We began with a nanobody of 123 residues, modelled against a mostly helical face of its target, a PadR N-terminal domain-containing transcription regulator from Thermoplasmatales.

The target sequence: MRNELILKGTINLLILTQISKKPMYGYAIEKEINSMINTPLPTGTIYTLLHNLENRNFIKFTVKKNNNGRISKIYEITPDGKKFLKFHLEPLNTVSMIIKYLISEIPKIT

The starting nanobody: QVQLVESGGGLAKPGGSLRLSCVATGTISSYILMGWYRQAPGKDRELVAEITSGGITFYADSVKGRFTISRDDAKNAVYLQMSDLKSEDTAVYYCNIFRPRGFLSIGGFKTYWGQGTRVTVSS

Modelled complex:
């Protein structure tokens, strides 16, 4: 239930933030994001988001053949993906302040 | 539509200074990322500097401490003050504006590029 309250938009920013540090395999991205939100997303959610981000050219992948012959996708952020992150800095700060205020006021409702 | 017009490029000596200007026309929201990129012959276009609507700046390591980006929202303009110019700064410099459709939305974003202004640094 809690993962249904998390906006896909915020998960997209988490994905971009993680891969901006270094290129990552899809399974590693999924593991990291699920750990950060402390609630597993429905199966396949991360891969759907990766597909959408790629379609918008915010990420790209390369194919890498592992030592055992398996093929894996390594994702990396694009310049447009970095711009998308940078654009959100001030709006996120504003929303954070609004959320903090709401959290302090809602318990006061009688 | 947004159109970008760069100016201020030219010839400089090593150690010299130039100031690039970019003026945007059309309707612009206050929540856009503006920046400068450059492309040297035979190389990929690379980030030089970016500035948010709130004035937070980002610089490539190669230009930190030498270049300063600024913006004037009343004039729809972004500037690049280049100081201590080096031969490796020789490139065509492009103004860039990134405008997403909305907060958290990956759909409908727009990227605008200028035609470029040439900067040549030679002894």
């Amino acid at each position: 239930m809690r993962n249904e309250l998390i906006l896909k938009g915020t998960i997209n920013l988490l994905i971009l933030t993680q891969i901006s540090k270094k290129p990552m395999y899809g399974y590693a991205i999924e593991k990291e994001i699920n750990s950060m939100i402390n609630t597993p997303l429905p199966t396949g959610t991360i891969y759907t988001l990766l597909h959408n981000l790629e379609n918008r050219n915010f990420i790209k992948f390369t194919v890498k053949k592992n030592n055992n012959g398996r093929i894996s996708k390594i994702y990396e952020i694009t310049p447009d993906g970095k711009k998308f992150l940078k654009f959100h800095l001030e709006p996120l700060n504003t929303v954070s302040m609004i959320i903090k205020y709401l959290i302090s006021e809602i318990p006061k409702i009688t | 539509q947004v159109q970008l017009v760069e100016s201020g490029g030219g010839l400089a000596k090593p150690g010299g200074s130039l100031r690039l200007s970019c003026v945007a026309t059309g309707t612009i929201s206050s929540y856009i990322l503006m920046g400068w990129y450059r492309q040297a012959p035979g190389k990929d276009r690379e980030l030089v500097a970016e500035i948010t609507s709130g004035g937070i700046t980002f610089y490539a390591d190669s230009v930190k401490g030498r270049f300063t980006i600024s913006r004037d929202d009343a004039k729809n303009a972004v500037y690049l003050q280049m100081s201590d110019l080096k031969s490796e700064d020789t490139a065509v410099y492009y103004c860039n504006i990134f405008r997403p459709r909305g907060f958290l939305s990956i759909g409908g974003f727009k990227t605008y590029w200028g035609q470029g202004t040439r900067v040549t640094v030679s002894s």

I number residues sequentially along each chain, not by an antibody scheme. The binder's CDR3 lay across the target from Arg56 to Val95, while CDR1 and CDR2 faced the target helix carrying Lys83, Lys86, Phe87 and Glu90. Every structure here, and every gain, loss or tie, was a computational estimate rather than a measurement. A script chose the changes, applying them each time to the running best.

The first design was E50V, in CDR2, where the binder's glutamate had formed a salt bridge with target Lys86. Once E50V was introduced, the nanobody became a far weaker predicted binder. It could no longer be placed reliably on the target. Valine is short and uncharged, so the lost charge pair was the likely cause.

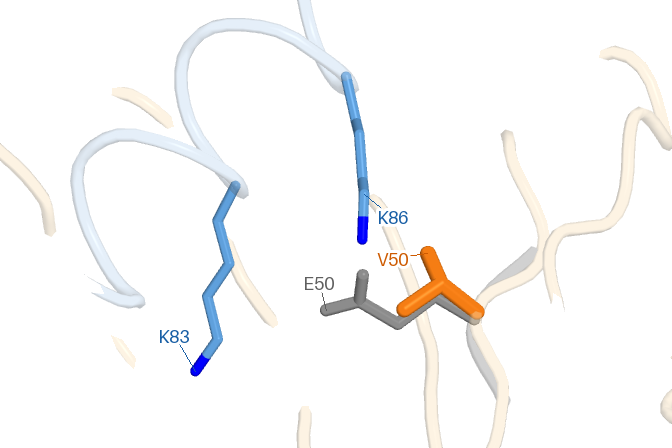
E50V laid onto the earlier pose, with the old side chain gray, the new one orange, and target Lys83 and Lys86 blue. Dashes in these pictures mark polar contacts in a single prediction; only those that persist from model to model count as bonds in the text.

Next came S53A, at a CDR2 serine that only grazed target Glu90. What this variant did to predicted binding, relative to the running best, was essentially nothing. Alanine grazed the same residue, although binder Thr52 stopped resting against it. The serine hydroxyl apparently contributed little, and the change was not kept.

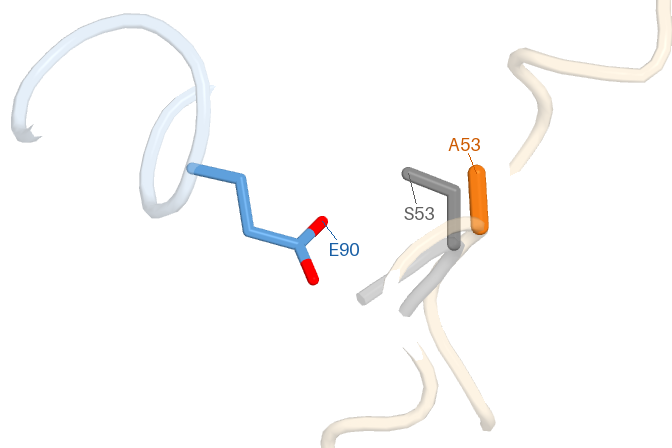
S53A beside target Glu90.

G54K and L104T came together. The backbone of Gly54, in CDR2, had hydrogen-bonded to target Glu90. Leu104, in CDR3, had nestled against target Gly9 and Leu13, with a backbone hydrogen bond to His88. Under this pair, computed binding was much worse. No trustworthy pose emerged. Lysine may have crowded the turn, or threonine may have been too small and polar for leucine's place.

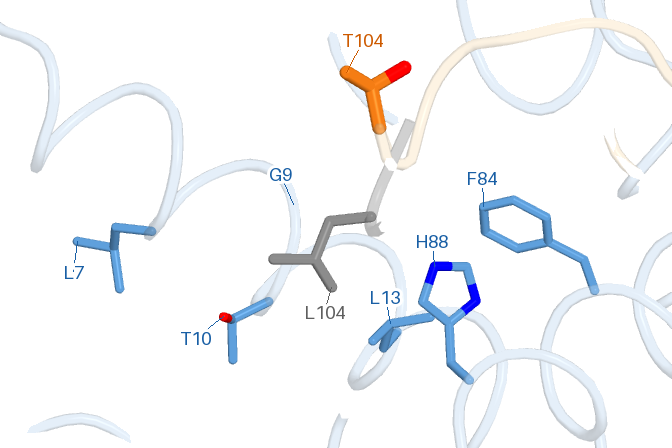
L104T among target Gly9, Leu13 and His88.

The following design combined F58Y and N96I. The binder's Phe58, in CDR2, had leaned on target Lys86, and its Asn96, in CDR3, had hydrogen-bonded to target Lys83. For this pair, predicted binding was steady. Tyrosine kept the lysine contact, isoleucine only brushed Lys83, and binder Ile106 picked up target Leu53. Either the hydrogen bond mattered little or something offset its loss. Neither change was retained.

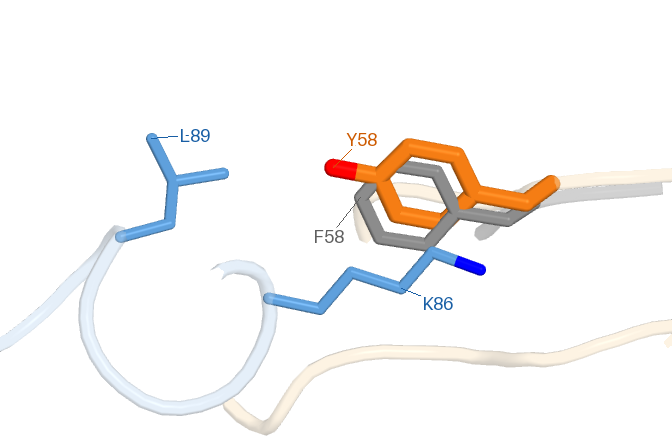
The binder's F58Y beside target Lys86 and Leu89.

L104S changed only the leucine that sat against target Gly9 and Leu13. With serine introduced, the nanobody was predicted to be a much weaker binder. The complex had no dependable arrangement. Serine keeps the backbone groups but gives up the oily side chain, which suggested that covering this patch helped anchor CDR3.

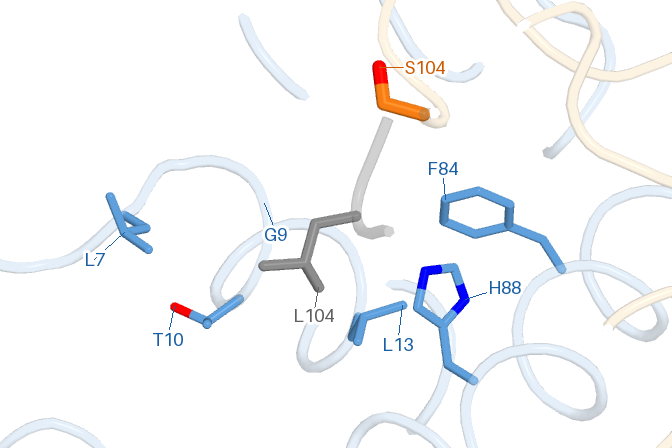
L104S laid onto the earlier pose, near target Gly9, Leu13 and His88.

S53A then returned alongside P100V. The serine had skimmed target Glu90, and the CDR3 proline had rested on target Phe87. Relative to the running best, the variant did essentially nothing to modelled binding. Valine reached target Phe84 and His88 as well as Phe87. Binder Ile106 gained target Leu53, while binder Thr52 lost its packing against Glu90. Touching more of the target brought no evident benefit, and the pair was left behind.

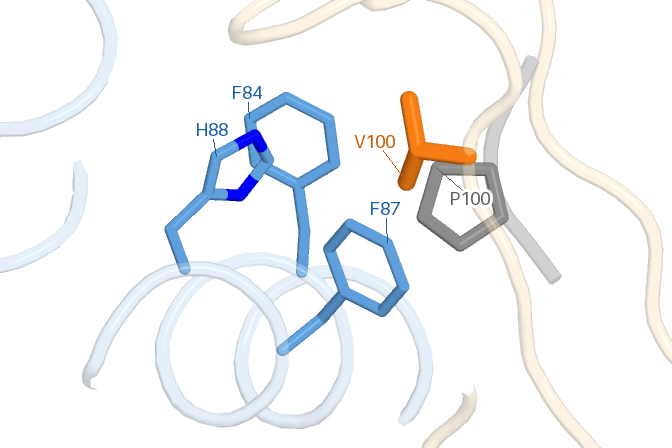
P100V with target Phe84, Phe87 and His88.

G107Y put a large ring on a CDR3 glycine that had scarcely met target Arg56. Under G107Y, predicted binding was practically unaffected. Tyrosine lay against the arginine, while binder Leu33 lost its contact with target Lys86. There seemed to be room for a side chain here, but little reward for bulk, so glycine stayed.

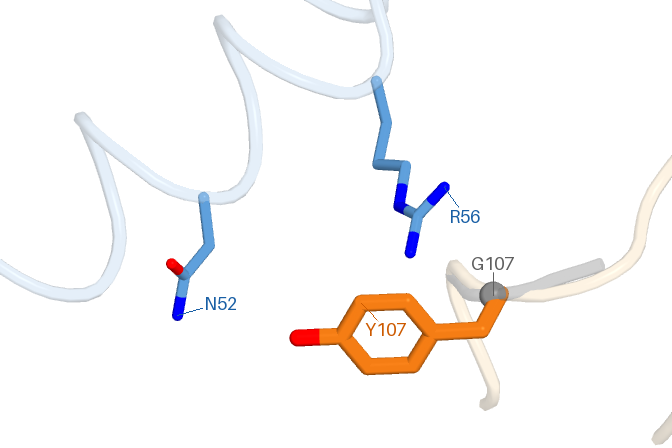
G107Y beside target Asn52 and Arg56.

Another design joined Y31F to L104S. Tyr31, in CDR1, had lain against target Phe87, and Leu104 against target Gly9 and Leu13. For this combination, computed binding was far lower. Its position on the target was uncertain. L104S alone had done similar damage, so we learned little about the tyrosine hydroxyl. The starting design remained the running best.

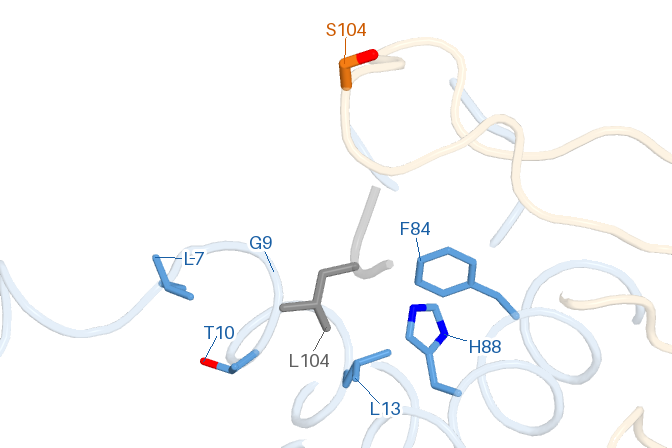
L104S superimposed on the earlier pose, with target Gly9, Leu13 and His88.

Then came I56T with S105D. Ile56, in CDR2, had contacted target Leu89, and Ser105, in CDR3, had lightly touched target Phe84. Once both were introduced, the nanobody became a tighter predicted binder. Threonine kept the Leu89 contact and added a hydrogen bond to target Glu90, while aspartate stayed at the fringe of Phe84. Binder Ile106 again gained Leu53, and Thr52 eased off Glu90. Threonine's methyl and hydroxyl plausibly suited a spot between a leucine and an acid, though neither change was tested alone. Both were carried forward in the new running best.

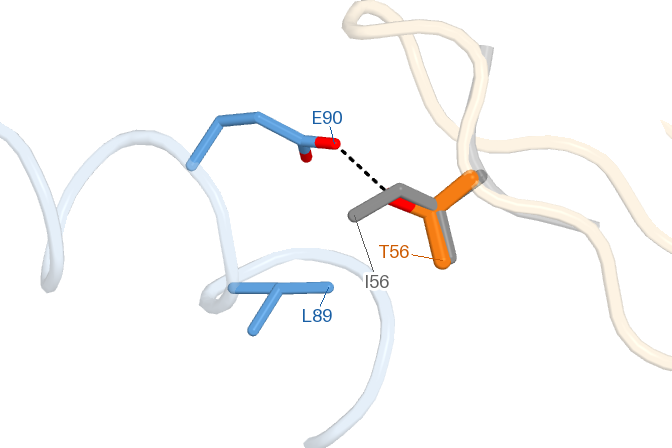
I56T beside target Leu89 and Glu90.

On that background came L33Y and F109L. Leu33, in CDR1, had lain along target Lys83 and Lys86, and Phe109, in CDR3, against the target's Phe58 and Asp80. What this variant did to expected binding was reduce it sharply. No convincing pose was found. Tyrosine may have been too bulky beside the lysines, but the lost ring at 109 could also have contributed.

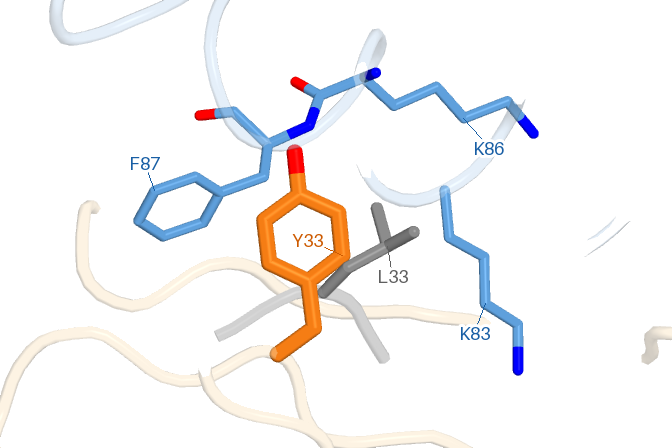
L33Y with target Lys83, Lys86 and Phe87.

T52Y and L104F each added a ring. Thr52, in CDR2, had hydrogen-bonded to target Glu90, and Leu104 had fitted against target Gly9, Leu13 and His88. Under these changes, predicted binding was far worse. With no reliable placement to inspect, I could only infer that crowding, the loss of threonine's hydrogen bond, or both were responsible.

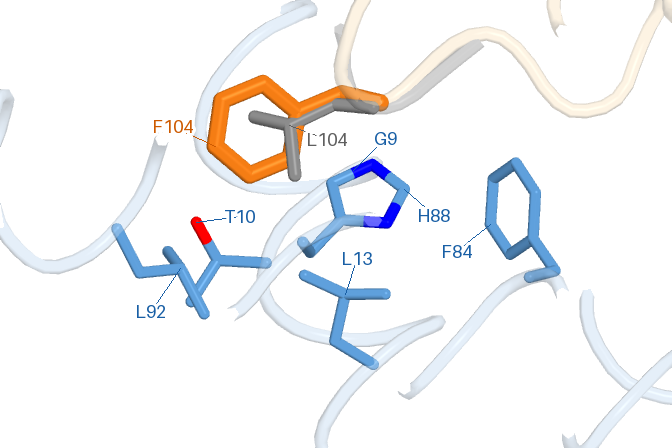
L104F among target Gly9, Leu13, His88 and Leu92.

Y31F was next paired with F103D. Tyr31 had touched target Phe87, while Phe103, in CDR3, had covered target His88, Pro91, Leu92 and Val95. For this design, modelled binding was much lower. The binder found no well-defined seat. Burying a charge on such a nonpolar patch is costly, so F103D was my stronger suspect, although its effect was not isolated.

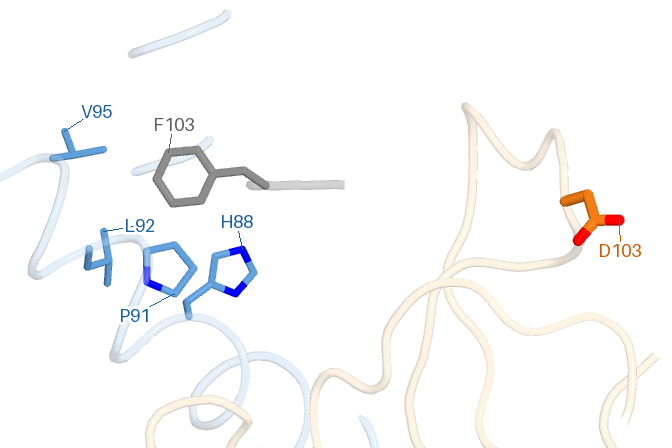
F103D laid onto the earlier pose, against target His88, Pro91, Leu92 and Val95.

T111N altered a threonine late in CDR3 that had only just reached target Lys83. With asparagine introduced, the nanobody became a tighter binder in the prediction. Asn111 hydrogen-bonded to target Asp80 and Lys83, although binder Ile106 lost a backbone hydrogen bond to target Arg56. An amide reaches farther than threonine's hydroxyl and offers a separate donor and acceptor, which probably suited the neighbouring acid and base. This became the running best.

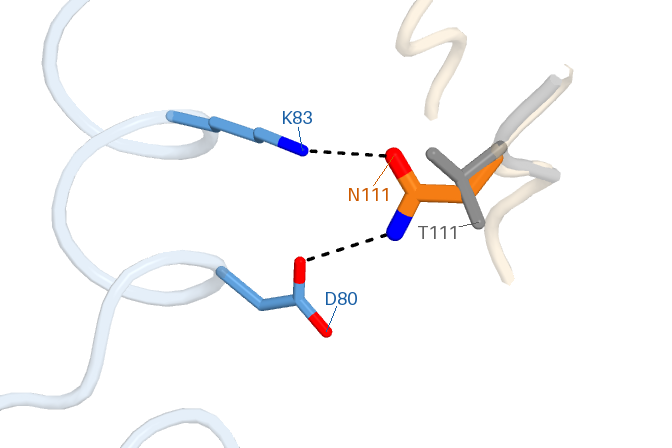
T111N with target Asp80 and Lys83.

Y31I and P100K followed. In the running best, Tyr31 made only glancing contact with target Phe87, and Pro100 sat against target Phe84 and Phe87. The variant's effect on computed binding was to reduce it greatly. Its pose was unresolved. Valine had been tolerated at 100 in an earlier pair, so a charge beside those aromatic rings was a plausible problem, though Y31I could have shared the blame.

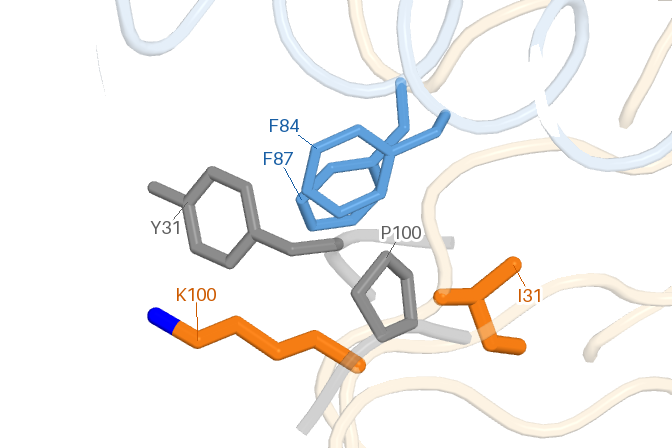
P100K and Y31I laid onto the earlier pose, near target Phe84 and Phe87.

G107D and F109V both fell in CDR3. The glycine's backbone had by now been hydrogen-bonding to target Arg56, and Phe109 had rested on the target's Phe58 and Asp80. Under this pair, predicted binding was better. Asp107 formed a salt bridge with Arg56, and binder Ile106 settled against that arginine too. Val109 kept the target's Phe58 but let go of Asp80. The new charge pair offered a likely explanation, though valine's share was unknown. Both changes entered the running best.

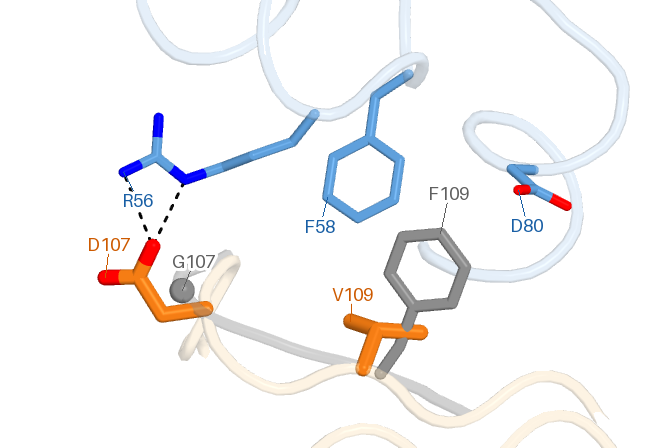
F109V and G107D with target Arg56, Phe58 and Asp80.

D107F then replaced the aspartate paired with target Arg56. For D107F, expected binding was lower. Phenylalanine lay against the arginine and hydrogen-bonded to it through the backbone. Binder Ile106 also gained a backbone bond there, and Leu104 reached target Leu7. These additions apparently could not replace the salt bridge, consistent with tyrosine's earlier failure to improve on glycine.

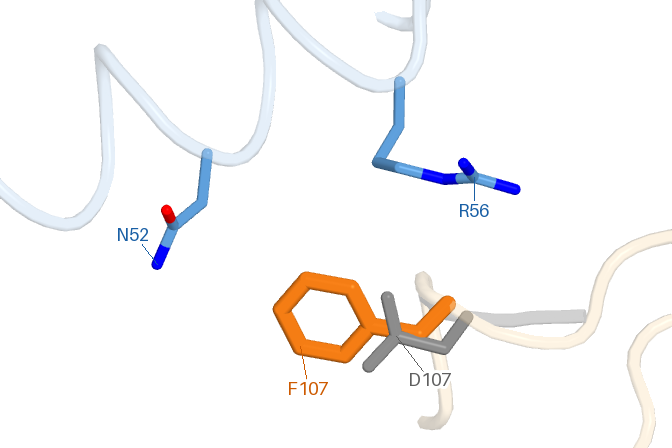
D107F beside target Asn52 and Arg56.

L104N with D107V changed both the leucine on target Gly9 and Leu13 and the aspartate on target Arg56. Once these were introduced, the nanobody became a far weaker predicted binder. Asn104 now merely brushed Arg56, Val107 had no consistent partner, and binder Phe103 came away from target Pro91, Leu92 and Val95. Removing a hydrophobic anchor and a charge pair together seemed to have displaced the loop.

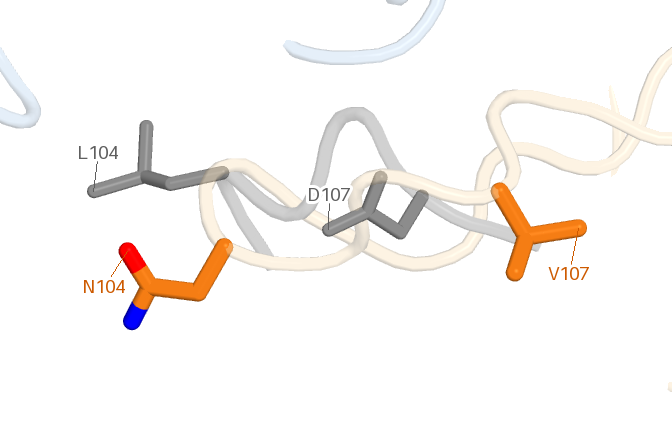
L104N and D107V, with the old binder laid onto the new pose and no target residue near enough to draw.

Y31K was combined with L104F, at residues that had met target Phe87 and the target's Gly9 and Leu13, respectively. What this did to modelled binding, relative to the running best, was reduce it. Lysine still lay against Phe87, and phenylalanine kept leucine's contacts while also pressing on target His88 and Leu92. The contacts did not explain the decline.

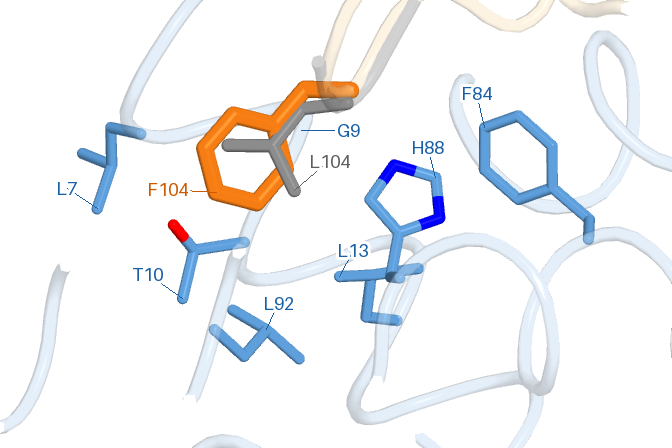
L104F with target Gly9, Leu13, His88 and Leu92.

L104F was also tried by itself, replacing the leucine that touched target Gly9 and Leu13 and bonded through its backbone to His88. Under L104F, predicted binding was worse. The ring made the same expanded contacts, and binder Tyr31 gained target Pro91. This change was therefore enough to cause a loss without Y31K. Perhaps a flat, rigid ring fitted less comfortably than a branched leucine, though the contacts alone did not show that.

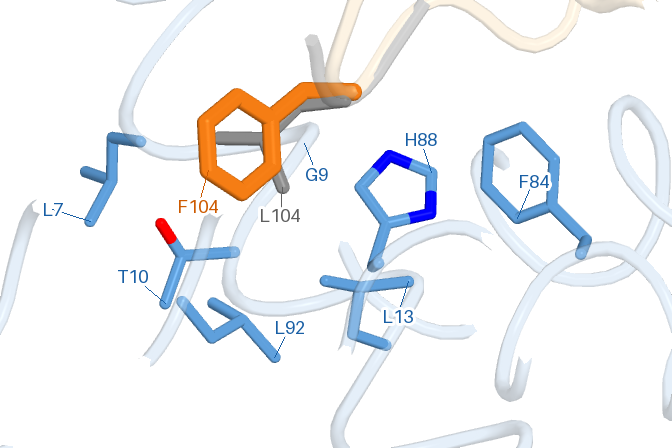
L104F surrounded by target Leu7, Gly9, Leu13, His88 and Leu92.

The best design overall carried I56T, S105D, G107D, F109V and T111N. It was predicted to bind far better than the start, with a confidently modelled interface.

Its sequence was: QVQLVESGGGLAKPGGSLRLSCVATGTISSYILMGWYRQAPGKDRELVAEITSGGTTFYADSVKGRFTISRDDAKNAVYLQMSDLKSEDTAVYYCNIFRPRGFLDIDGVKNYWGQGTRVTVSS

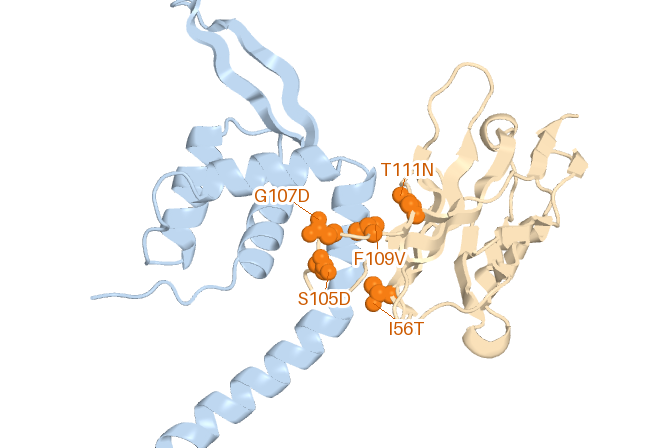
The whole final complex, with the target pale blue, the binder pale orange, and side chains that differ from the start as orange spheres.

So what did this target want from a binder? The predictions favored a hydrophobic centre in CDR3: Leu104 against target Gly9 and Leu13, Phe103 over target Pro91, Leu92 and Val95, and a small nonpolar residue at 100 beside target Phe84 and Phe87. Binder Phe98 and Ile106 completed that surface, though neither was varied.

Around the centre, they favored matched polar partners: Glu50 for target Lys86, Asp107 for target Arg56, and Asn111 for target Asp80 and Lys83. Binder Thr52 and the Gly54 backbone held target Glu90. Thr56 and Asp105 were favored as a pair, although Thr56's hydrogen bond was absent from the final model.

The clearest things to avoid, by these predictions, were trading the binder's acids at 50 or 107 for hydrophobic residues and making 104 either small and polar or aromatic. Paired changes also cautioned, less firmly, against charges at 100 or 103 and large rings at 33 or 52. Extra contact alone did not improve predicted binding; the designs that advanced kept the hydrophobic centre and added complementary polar groups at its edge.